The target is a ParB/Sulfiredoxin domain-containing protein from Actinomycetes, shown here as a stretch that may be a single domain of it.

Target sequence: MHYKAKDILRAAGLALLPADDIHVAKDLAQIRAGNPLSPCLMIRGNARKGREAPIADGEHRVCASHYTDENTDIPVKIVKL

Against it sits a small helical binder of 88 residues.

Starting design: DRAYVLSLKPRSPEVAEVAQQILVAYEIFAAVLRSKSPRSARKVQPVFTDAIDEFREELARSRGDRQLRAVLLLAIRIVRELRDALAQ

Modelled complex:
């Protein structure tokens, strides 16, 4: 449903992309303009195989949100394959 | 192939689950393309590989269930094709 930006990055095992990444910067401008975030799509991890929960779509939005507030609530859809 | 999966009439919950997994694989593939993220494309590939392996194990156990075997073979082919497309 909604998760904090820092928790999403931790669950996905992702390092924060630079703020000047072209896609991160674009998403940051959208956030600052007051536009709502599209839901991220994450895939359920597999602890048995040591696989973290990858972000299929929304990596740049999560990074951009983290730069504004690491505790930003982000809409997330989780799927299992 | 996606249209075929949507029209399938599953005779068992196992077939329904595999059909749903094929649809989820398409959803993930489309999401990765929209993301324009090479990192997402790389991180999703092992998910597809693991799914293919699980389908193959299930196929090995699926004696005598013609529909289940057919949908498992289809799932393996589709997910492999989607994974390979992400790797390009």
């Amino acid at each position: 449903m909604h998760y904090k930006a820092k928790d999403i990055l931790r669950a996905a095992g992702l390092a924060l992309l630079p703020a000047d990444d072209i896609h991160v910067a674009k998403d940051l401008a959208q956030i600052r303009a007051g536009n709502p975030l599209s839901p991220c799509l994450m895939i359920r991890g597999n602890a048995r195989k040591g696989r973290e929960a990858p972000i299929a779509d929304g990596e740049h939005r999560v990074c951009a949100s983290h730069y504004t507030d690491e505790n930003t609530d982000i809409p997330v859809k989780i799927v299992k394959l | 192939d996606r249209a075929y999966v949507l029209s399938l009439k599953p005779r068992s919950p196992e077939v329904a689950e595999v059909a749903q997994q094929i649809l989820v694989a398409y959803e993930i593939f489309a999401a990765v393309l929209r993301s324009k993220s090479p990192r997402s494309a790389r991180k999703v590939q092992p998910v597809f590989t693991d799914a293919i392996d699980e389908f193959r194990e299930e196929l090995a156990r699926s004696r005598g269930d013609r529909q289940l075997r057919a949908v498992l073979l289809l799932a393996i082919r589709i997910v492999r094709e989607l994974r390979d497309a992400l790797a390009q």

How does it sit? Helix 2, helix 3 and the loop between them face the target. From helix 2, Val24 and Ile28 pack on the target's Val79 and Leu81, Glu27 forms a salt bridge with its Lys77, and Arg34 forms one with its Asp57. In the loop, Ser37 hydrogen-bonds to the target's Glu59. From helix 3, Arg39 pairs with that same Glu59, Val44 and Val47 cover Ile43, and Asp50 meets Lys49 and Arg51. Every structure and every binding outcome discussed here is a computer's estimate, and none has been measured.

We change a few residues at a time, always starting from the best design so far, the current lead.

Problem: In the starting design, Glu27 pairs with the target's Lys77, Arg39 pairs with Glu59 and packs on Leu14 and Leu17, and Val44 packs on Ile43 and Ala56. Compare the Glu27Asp + Arg39Asp + Val44Met variant with this lead: which is predicted to bind more tightly?

Solution: The lead does, by prediction. Asp27 only grazes the target's Leu41, and Asp39 brings a negative charge close to Glu59. Met44 keeps its contacts and adds Pro54. Losing two charge pairs probably outweighs that gain, though the three substitutions are not separated.

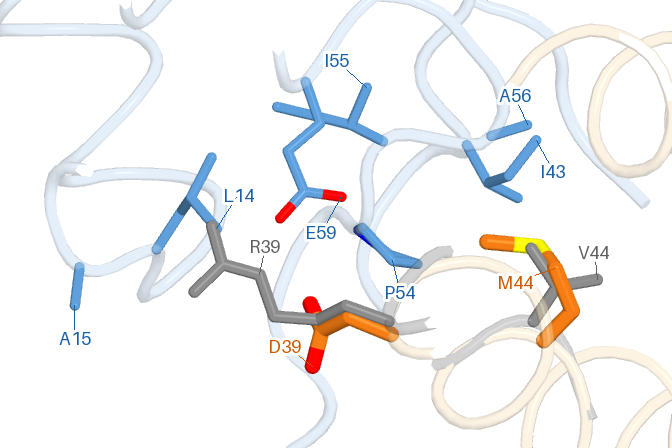
Val44Met and Arg39Asp, with the old side chain gray, the new one orange and target residues, including Ile43, Pro54 and Glu59, in blue. The close-ups each come from a single predicted structure, whose polar contacts are dashed; the discussion ignores those that don't recur across predictions.

Problem: Val18 in helix 2 and Glu81 in helix 4 have no steady contact with the target. For the Val18Lys + Glu81Asp variant, indicate the direction of any predicted change in binding.

Solution: Upward: binding is predicted to improve, and both substitutions are carried forward. Yet neither new residue touches the target. Glu27 now also packs on the target's Leu41, but the contacts don't really explain the gain.

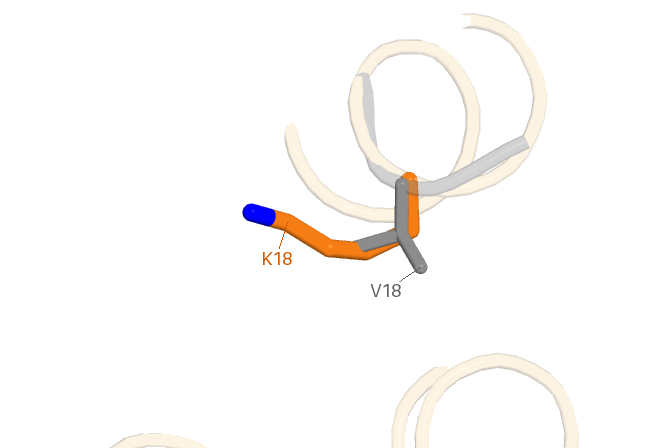
Val18Lys, with no target residue close enough to be drawn.

Problem: On helix 3, Lys43 forms a salt bridge with the target's Glu52, beside Val44 on Ile43 and Ala56. Is Lys43Ile + Val44Met likely to make the binder stickier toward the target?

Solution: No, it is predicted to be less sticky. Ile43 packs on the target's Pro54, as does Met44, but Val47 loses its packing on the target's Ile43 and Leu81. An uncharged side chain cannot replace the salt bridge to Glu52, which may be part of the cost.

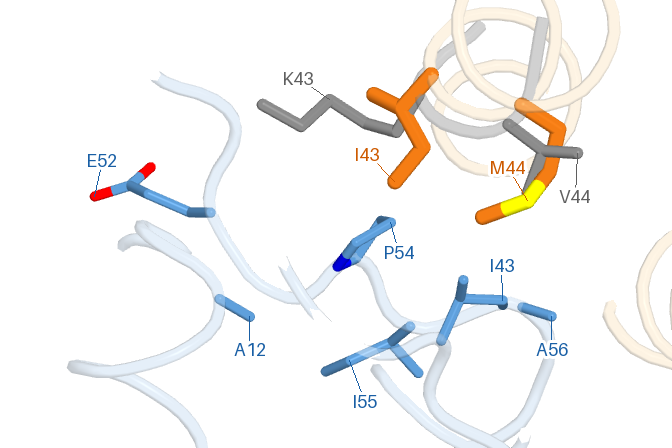
Val44Met and Lys43Ile near the target's Ile43, Glu52 and Pro54.

Problem: Lys36, in the loop, packs on the target's His23. Arg39 pairs with Glu59, packs on Leu14 and hydrogen-bonds to the backbone of Gly13. Which is predicted to bind more tightly, the Lys36Met + Arg39Ile variant or the current lead?

Solution: The lead, by a large predicted margin. Met36 moves to the target's Ala56, while Ile39 merely grazes Leu14. Isoleucine has no charge to offer Glu59, a likely part of the loss.

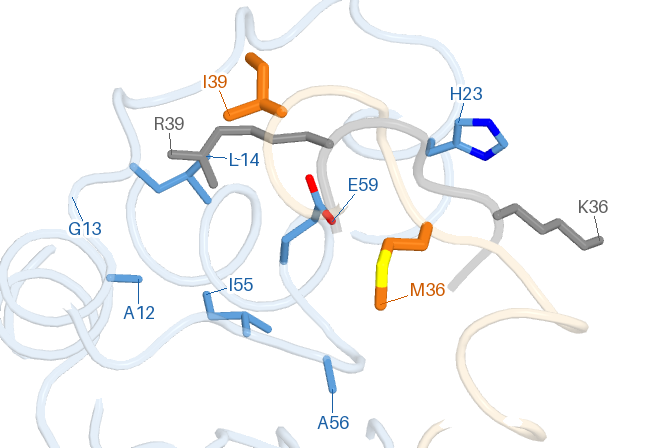
Arg39Ile and Lys36Met near the target's Leu14, His23 and Glu59.

Problem: Ile28 packs on the target's Ile43, Val79 and Leu81, Ser35 on Asp57, and Lys36 on His23. For the Ile28Leu + Ser35Lys + Lys36His variant, which way does predicted binding move?

Solution: Sharply downward. Lys35 does gain a salt bridge with the target's Asp57, but it also sits near the like-charged Arg61. Leu28 gives up Leu81 for Leu41, and His36 finds no steady contact. Ala31 and Val32 both lose Ala56 as well, so the new charge pair seemingly comes at too high a price.

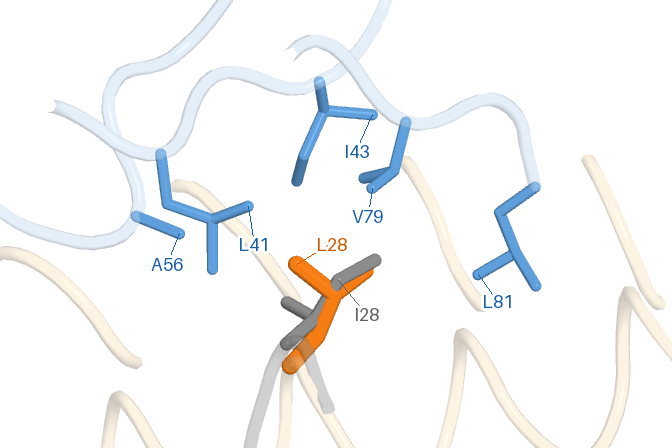
Ile28Leu near the target's Leu41, Ile43, Val79 and Leu81.

Problem: Ile28, Val44 and Phe48 all give greasy contacts, Phe48 on the target's Leu81. Is Ile28Gly + Val44Tyr + Phe48Val likely to make the binder stickier?

Solution: No, it is predicted to be far less sticky. The model cannot settle on a reliable placement for this variant, so there are no new contacts to compare. Removing the whole side chain at 28 plausibly contributes.

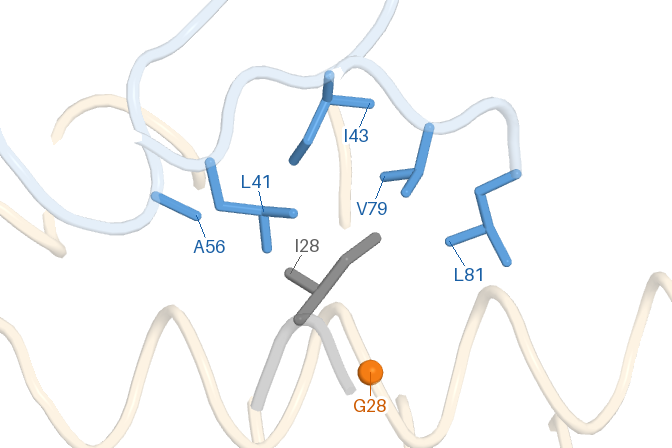
Ile28Gly, laid onto the earlier design's pose, near the target's Ile43, Val79 and Leu81.

Problem: Glu27 pairs with the target's Lys77 and packs on Leu41, Val44 covers Ile43 and Ala56, and Ala51 packs on Leu81. Compare the Glu27Gln + Val44Ile + Ala51Lys variant with the current lead: which has the stronger predicted binding?

Solution: The lead does. Lys51 adds a hydrogen bond to the backbone of the target's Leu81, and Ile44 trades Ala56 for Pro54. Gln27, being neutral, only brushes Lys77, and the lost salt bridge may matter most.

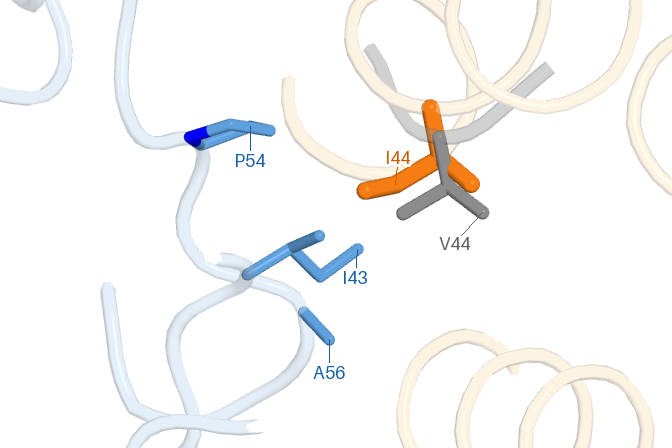
Val44Ile near the target's Ile43, Pro54 and Ala56.

Problem: Ala25 just grazes the target's Leu81, while Glu27 holds Lys77. For the Ala25Leu + Glu27Arg variant, indicate the direction of any predicted change in binding.

Solution: Downward, and by a lot. Leu25 packs properly on Leu81, but Val24 loses Val79 and Ile28 loses Leu81. Arg27 puts a positive charge near the target's positive Lys77, a likely penalty.

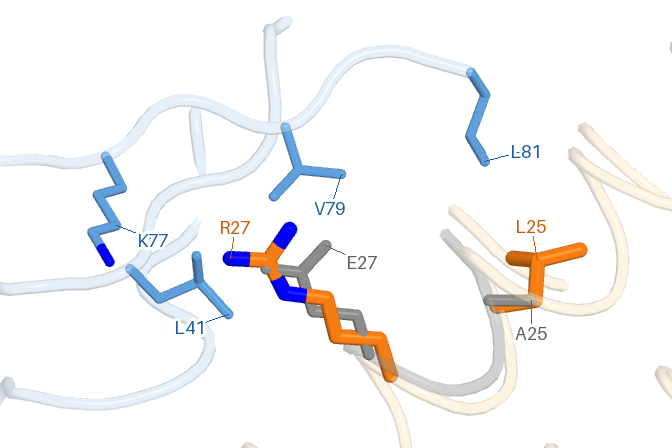
Glu27Arg and Ala25Leu near the target's Leu41, Lys77, Val79 and Leu81.

Problem: Ala31 packs on the target's Leu41 and Ala56, Val47 on Ile43, Arg51 and Leu81, and Phe48 on Leu81. Is Ala31Arg + Val47Tyr + Phe48Ile likely to yield a stickier binder?

Solution: No, a much less sticky one is predicted. Arg31 gains a salt bridge with the target's Asp57 but lies near Arg61. Tyr47 keeps only Ile43, and Ile48 barely reaches Leu81. The thinner greasy contact around Leu81 probably hurts.

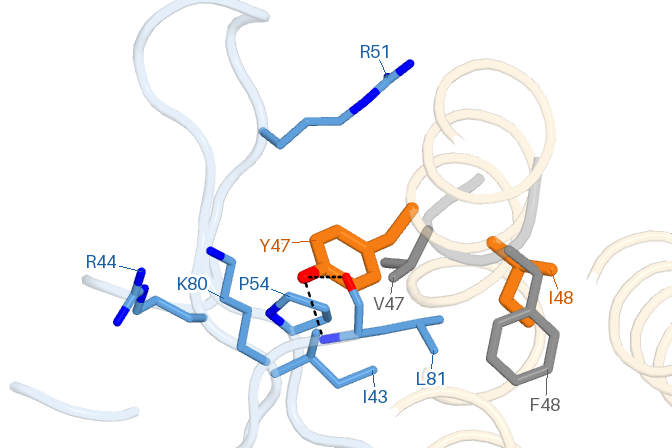
Val47Tyr and Phe48Ile near the target's Ile43, Arg51 and Leu81.

Problem: Val44 and Val47 sit side by side on the target's Ile43. Which is predicted to bind better, the Val44Gln + Val47Met variant or the current lead?

Solution: The lead, by a wide predicted margin. Gln44 hydrogen-bonds to the backbone of the target's Ile55 and Met47 reaches Pro54, but neither still packs on Ile43. Leaving that greasy residue uncovered is a plausible cause.

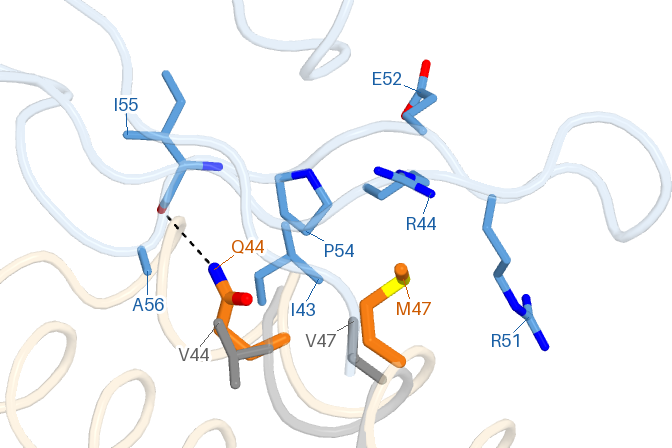
Val47Met and Val44Gln near the target's Ile43, Pro54 and Ile55.

Problem: Three polar contacts are at stake: Arg34 with the target's Asp57, and Ser37 and Arg39 with Glu59. For the Arg34His + Ser37Glu + Arg39Tyr variant, where does predicted binding go?

Solution: Far downward. His34 only grazes Asp57, and Tyr39 keeps Leu14 but loses the salt bridge. Glu37 hydrogen-bonds to the target's His60 yet sits near the like-charged Glu59. The charges now match poorly, a likely reason.

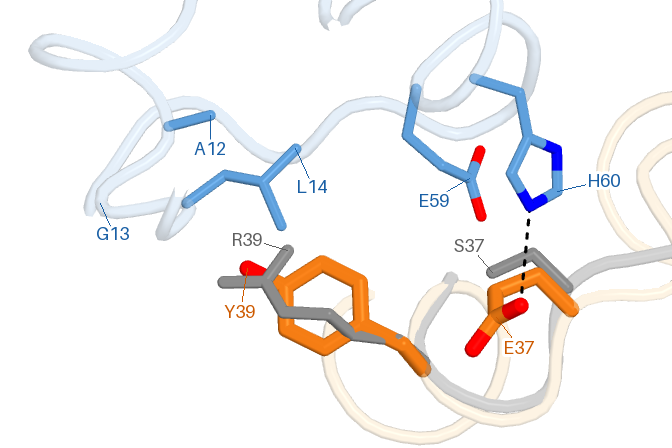
Arg39Tyr and Ser37Glu near the target's Leu14, Glu59 and His60.

Problem: Lys43 pairs with the target's Glu52, and Asp50 packs on Lys49 and pairs with Arg51. Is Lys43Gln + Asp50Glu likely to make the binder stickier?

Solution: Yes, stickier by prediction, and both substitutions join the lead. Gln43 hydrogen-bonds to the backbone of the target's Ala12 and packs on Leu14 and Pro54. Glu50 keeps the salt bridge and adds a hydrogen bond to Asn46. The longer acid may simply reach more, but the two changes share the credit.

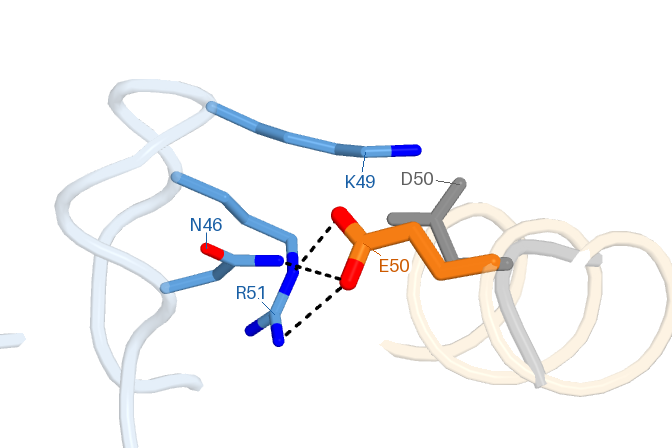
Asp50Glu near the target's Asn46, Lys49 and Arg51.

Problem: Arg39 now pairs with the target's Glu59, packs on Leu14 and Leu17, and hydrogen-bonds to the backbone of Ala15. Glu50 pairs with Arg51. Compare the Arg39Ser + Glu50Tyr variant with the current lead: which should bind more tightly?

Solution: The lead is predicted to. Ser39 just grazes Leu14 and Glu59, and Tyr50 packs on Arg51 without the salt bridge. Two charge pairs vanish, which probably explains much of the drop.

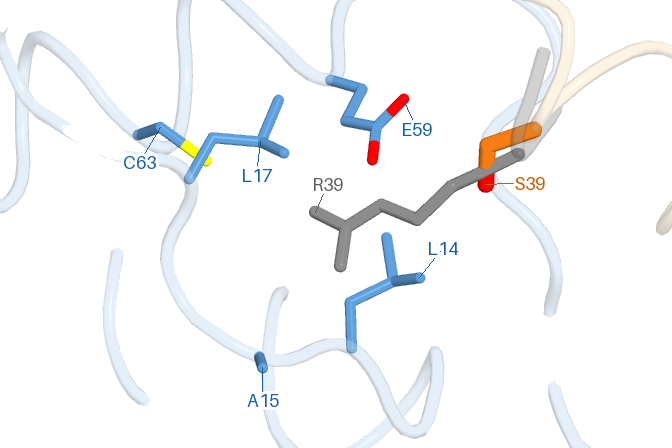
Arg39Ser near the target's Leu14, Ala15, Leu17 and Glu59.

Problem: Asp1 touches nothing on the target, Ala31 packs on Ala56, and Arg34 pairs with Asp57. For the Asp1Pro + Ala31Gly + Arg34Asn variant, indicate the direction of any predicted change.

Solution: Upward: predicted binding improves, and all three substitutions are kept. Asn34 hydrogen-bonds to Asp57 and packs on it. Gly31 only grazes the target, while Val32 gains a backbone-to-backbone hydrogen bond with Ala56. Smaller residues may allow a closer fit here, but no single change can claim the gain.

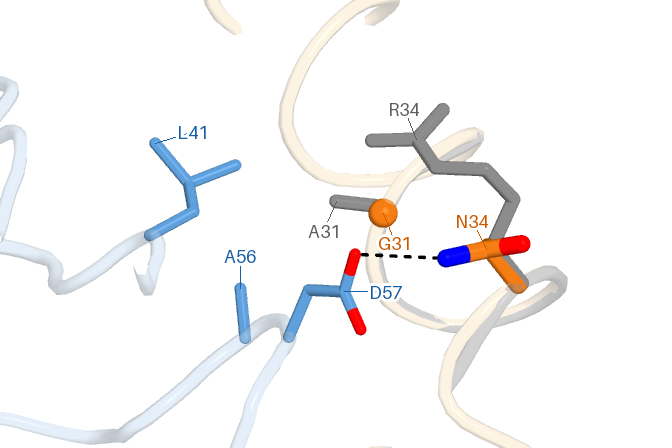
Ala31Gly and Arg34Asn near the target's Leu41, Ala56 and Asp57.

Problem: Asn34 holds the target's Asp57, and Ser37 hydrogen-bonds to Glu59. Is Asn34Gln + Ser37Lys likely to make the binder stickier?

Solution: No, much less sticky, the prediction says. Gln34 barely meets Asp57, and Lys37 packs on His23 and His60 instead of bonding to Glu59. Ser35 also loses Asp57 and its backbone hydrogen bond to His60. The lost polar contacts likely count.

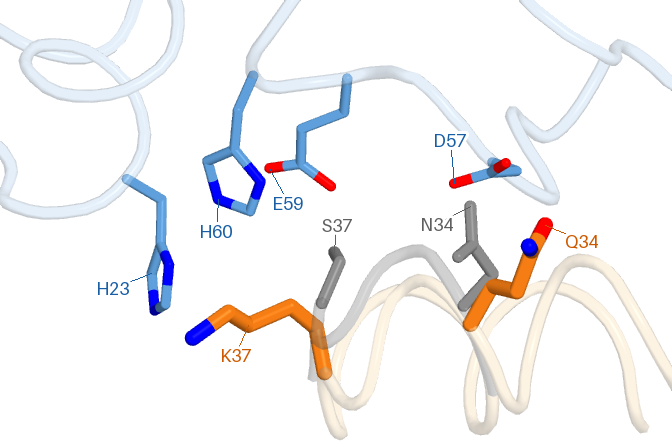
Ser37Lys and Asn34Gln near the target's His23, Asp57, Glu59 and His60.

Problem: Arg39 pairs with the target's Glu59, and nearby Ser40 hydrogen-bonds to the backbone of Ile55. Which has the stronger predicted binding, the Arg39Leu + Ser40Lys variant or the current lead?

Solution: The lead, by far. Lys40 keeps its hydrogen bond and forms its own salt bridge with Glu59, but Leu39 has no steady contact left. Moving the charge one position along does not appear to make up for losing Arg39.

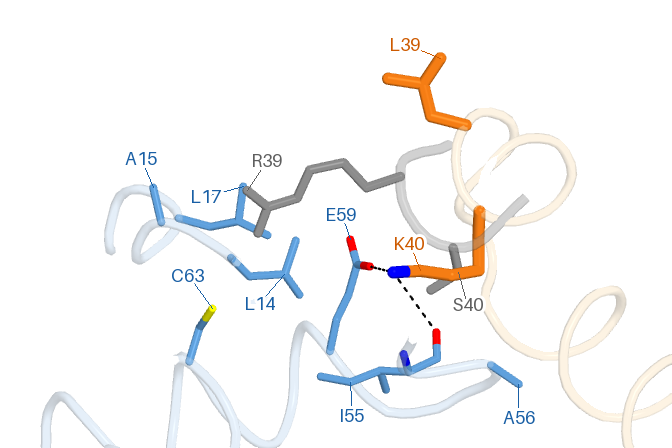
Ser40Lys and Arg39Leu near the target's Leu14, Ile55 and Glu59.

Problem: Glu27 pairs with the target's Lys77, and Val47 packs on Ile43, Arg51, Pro54 and Leu81. For the Glu27Pro + Val47Ile variant, which way does predicted binding go?

Solution: Steeply downward. Pro27 only grazes Leu41, and Ile47 loses Leu81, as do Val24 and Ile28. Proline fits poorly within a helix and carries no charge for Lys77, so it is a likely culprit, though not an isolated one.

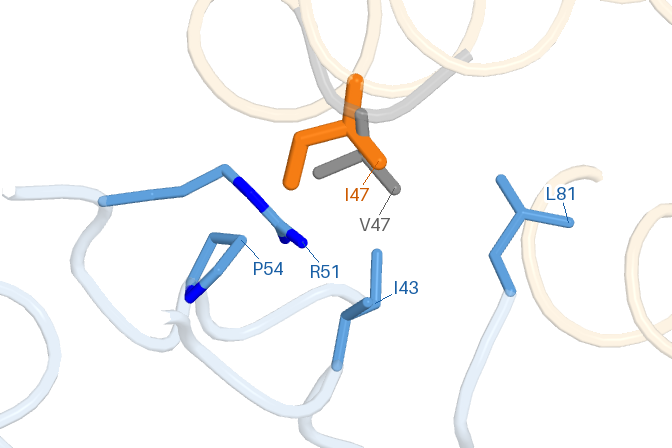
Val47Ile near the target's Ile43, Arg51, Pro54 and Leu81.

Problem: Val24 packs on the target's Val79 and Leu81, and Asn34 hydrogen-bonds to Asp57. Is Val24Thr + Asn34Arg likely to make the binder stickier?

Solution: No, stickiness is predicted to stay about the same, and the lead stands. Thr24 keeps both contacts, and Arg34 swaps the hydrogen bond for a salt bridge with Asp57. Each position still meets its partner, which fits a level result.

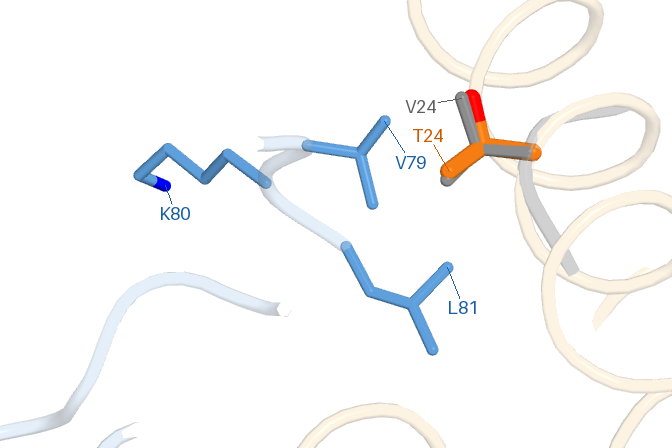
Val24Thr near the target's Val79, Lys80 and Leu81.

Problem: Lys36 packs on the target's His23, and Val47 fills the space among Ile43, Arg51, Pro54 and Leu81. Compare the Lys36Thr + Val47Phe variant with the current lead: which is predicted to bind more tightly?

Solution: The lead, by a large margin. Phe47 adds Gly45 but loses Leu81, and Thr36 barely touches His23. The bulky ring may suit this spot less well than compact valine.

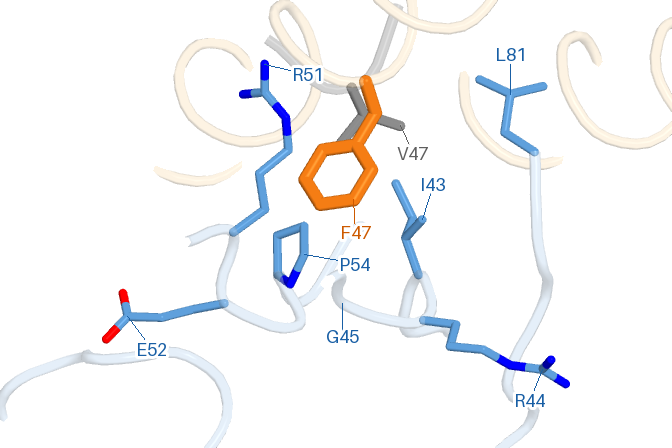
Val47Phe near the target's Ile43, Gly45, Pro54 and Leu81.

The best design overall is therefore the lead carrying Val18Lys + Glu81Asp + Lys43Gln + Asp50Glu + Asp1Pro + Ala31Gly + Arg34Asn, predicted to bind far better than the start.

Final design: PRAYVLSLKPRSPEVAEKAQQILVAYEIFAGVLNSKSPRSARQVQPVFTEAIDEFREELARSRGDRQLRAVLLLAIRIVRDLRDALAQ

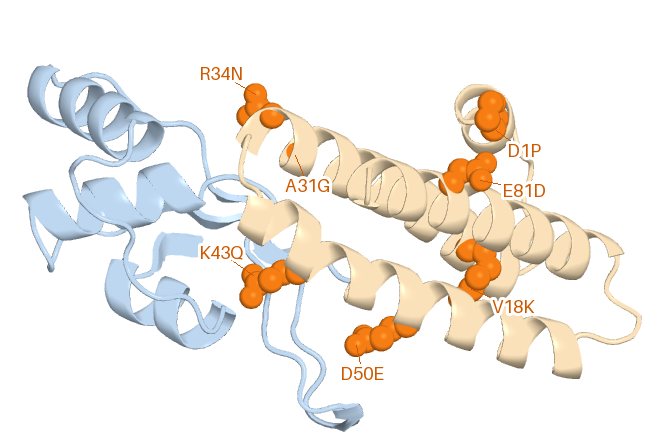
The whole final complex, target pale blue and binder pale orange, with the side chains that differ from the start as orange spheres.

So what does this target want from a binder? The predictions favor charge where the target offers its opposite. Position 39 wants arginine for Glu59: aspartate, isoleucine, tyrosine, serine and leucine all appear in losing variants. Position 27 wants glutamate for Lys77, since aspartate, glutamine, arginine and proline all fare worse. At 50, glutamate looks best for Arg51 and Asn46.

Along the greasy strip of Ile43, Val79 and Leu81, they favor keeping Ile28, Val44, Val47 and Phe48. Every replacement tried at 47, larger or more polar, loses Leu81 and ranks far worse. Position 24 tolerates threonine.

Small or polar residues suit the rim: glycine at 31, serine at 37 and 40, glutamine at 43. At 34, asparagine and arginine both serve Asp57, while histidine and glutamine barely touch it.

What should be avoided? Like charges near Glu59, Lys77 or Arg61, and new contacts bought by giving up these anchors. Keep some doubt, though: substitutions always came in groups, so each lesson is a pattern across variants, not an isolated effect, and the gain from positions 18 and 81 remains unexplained.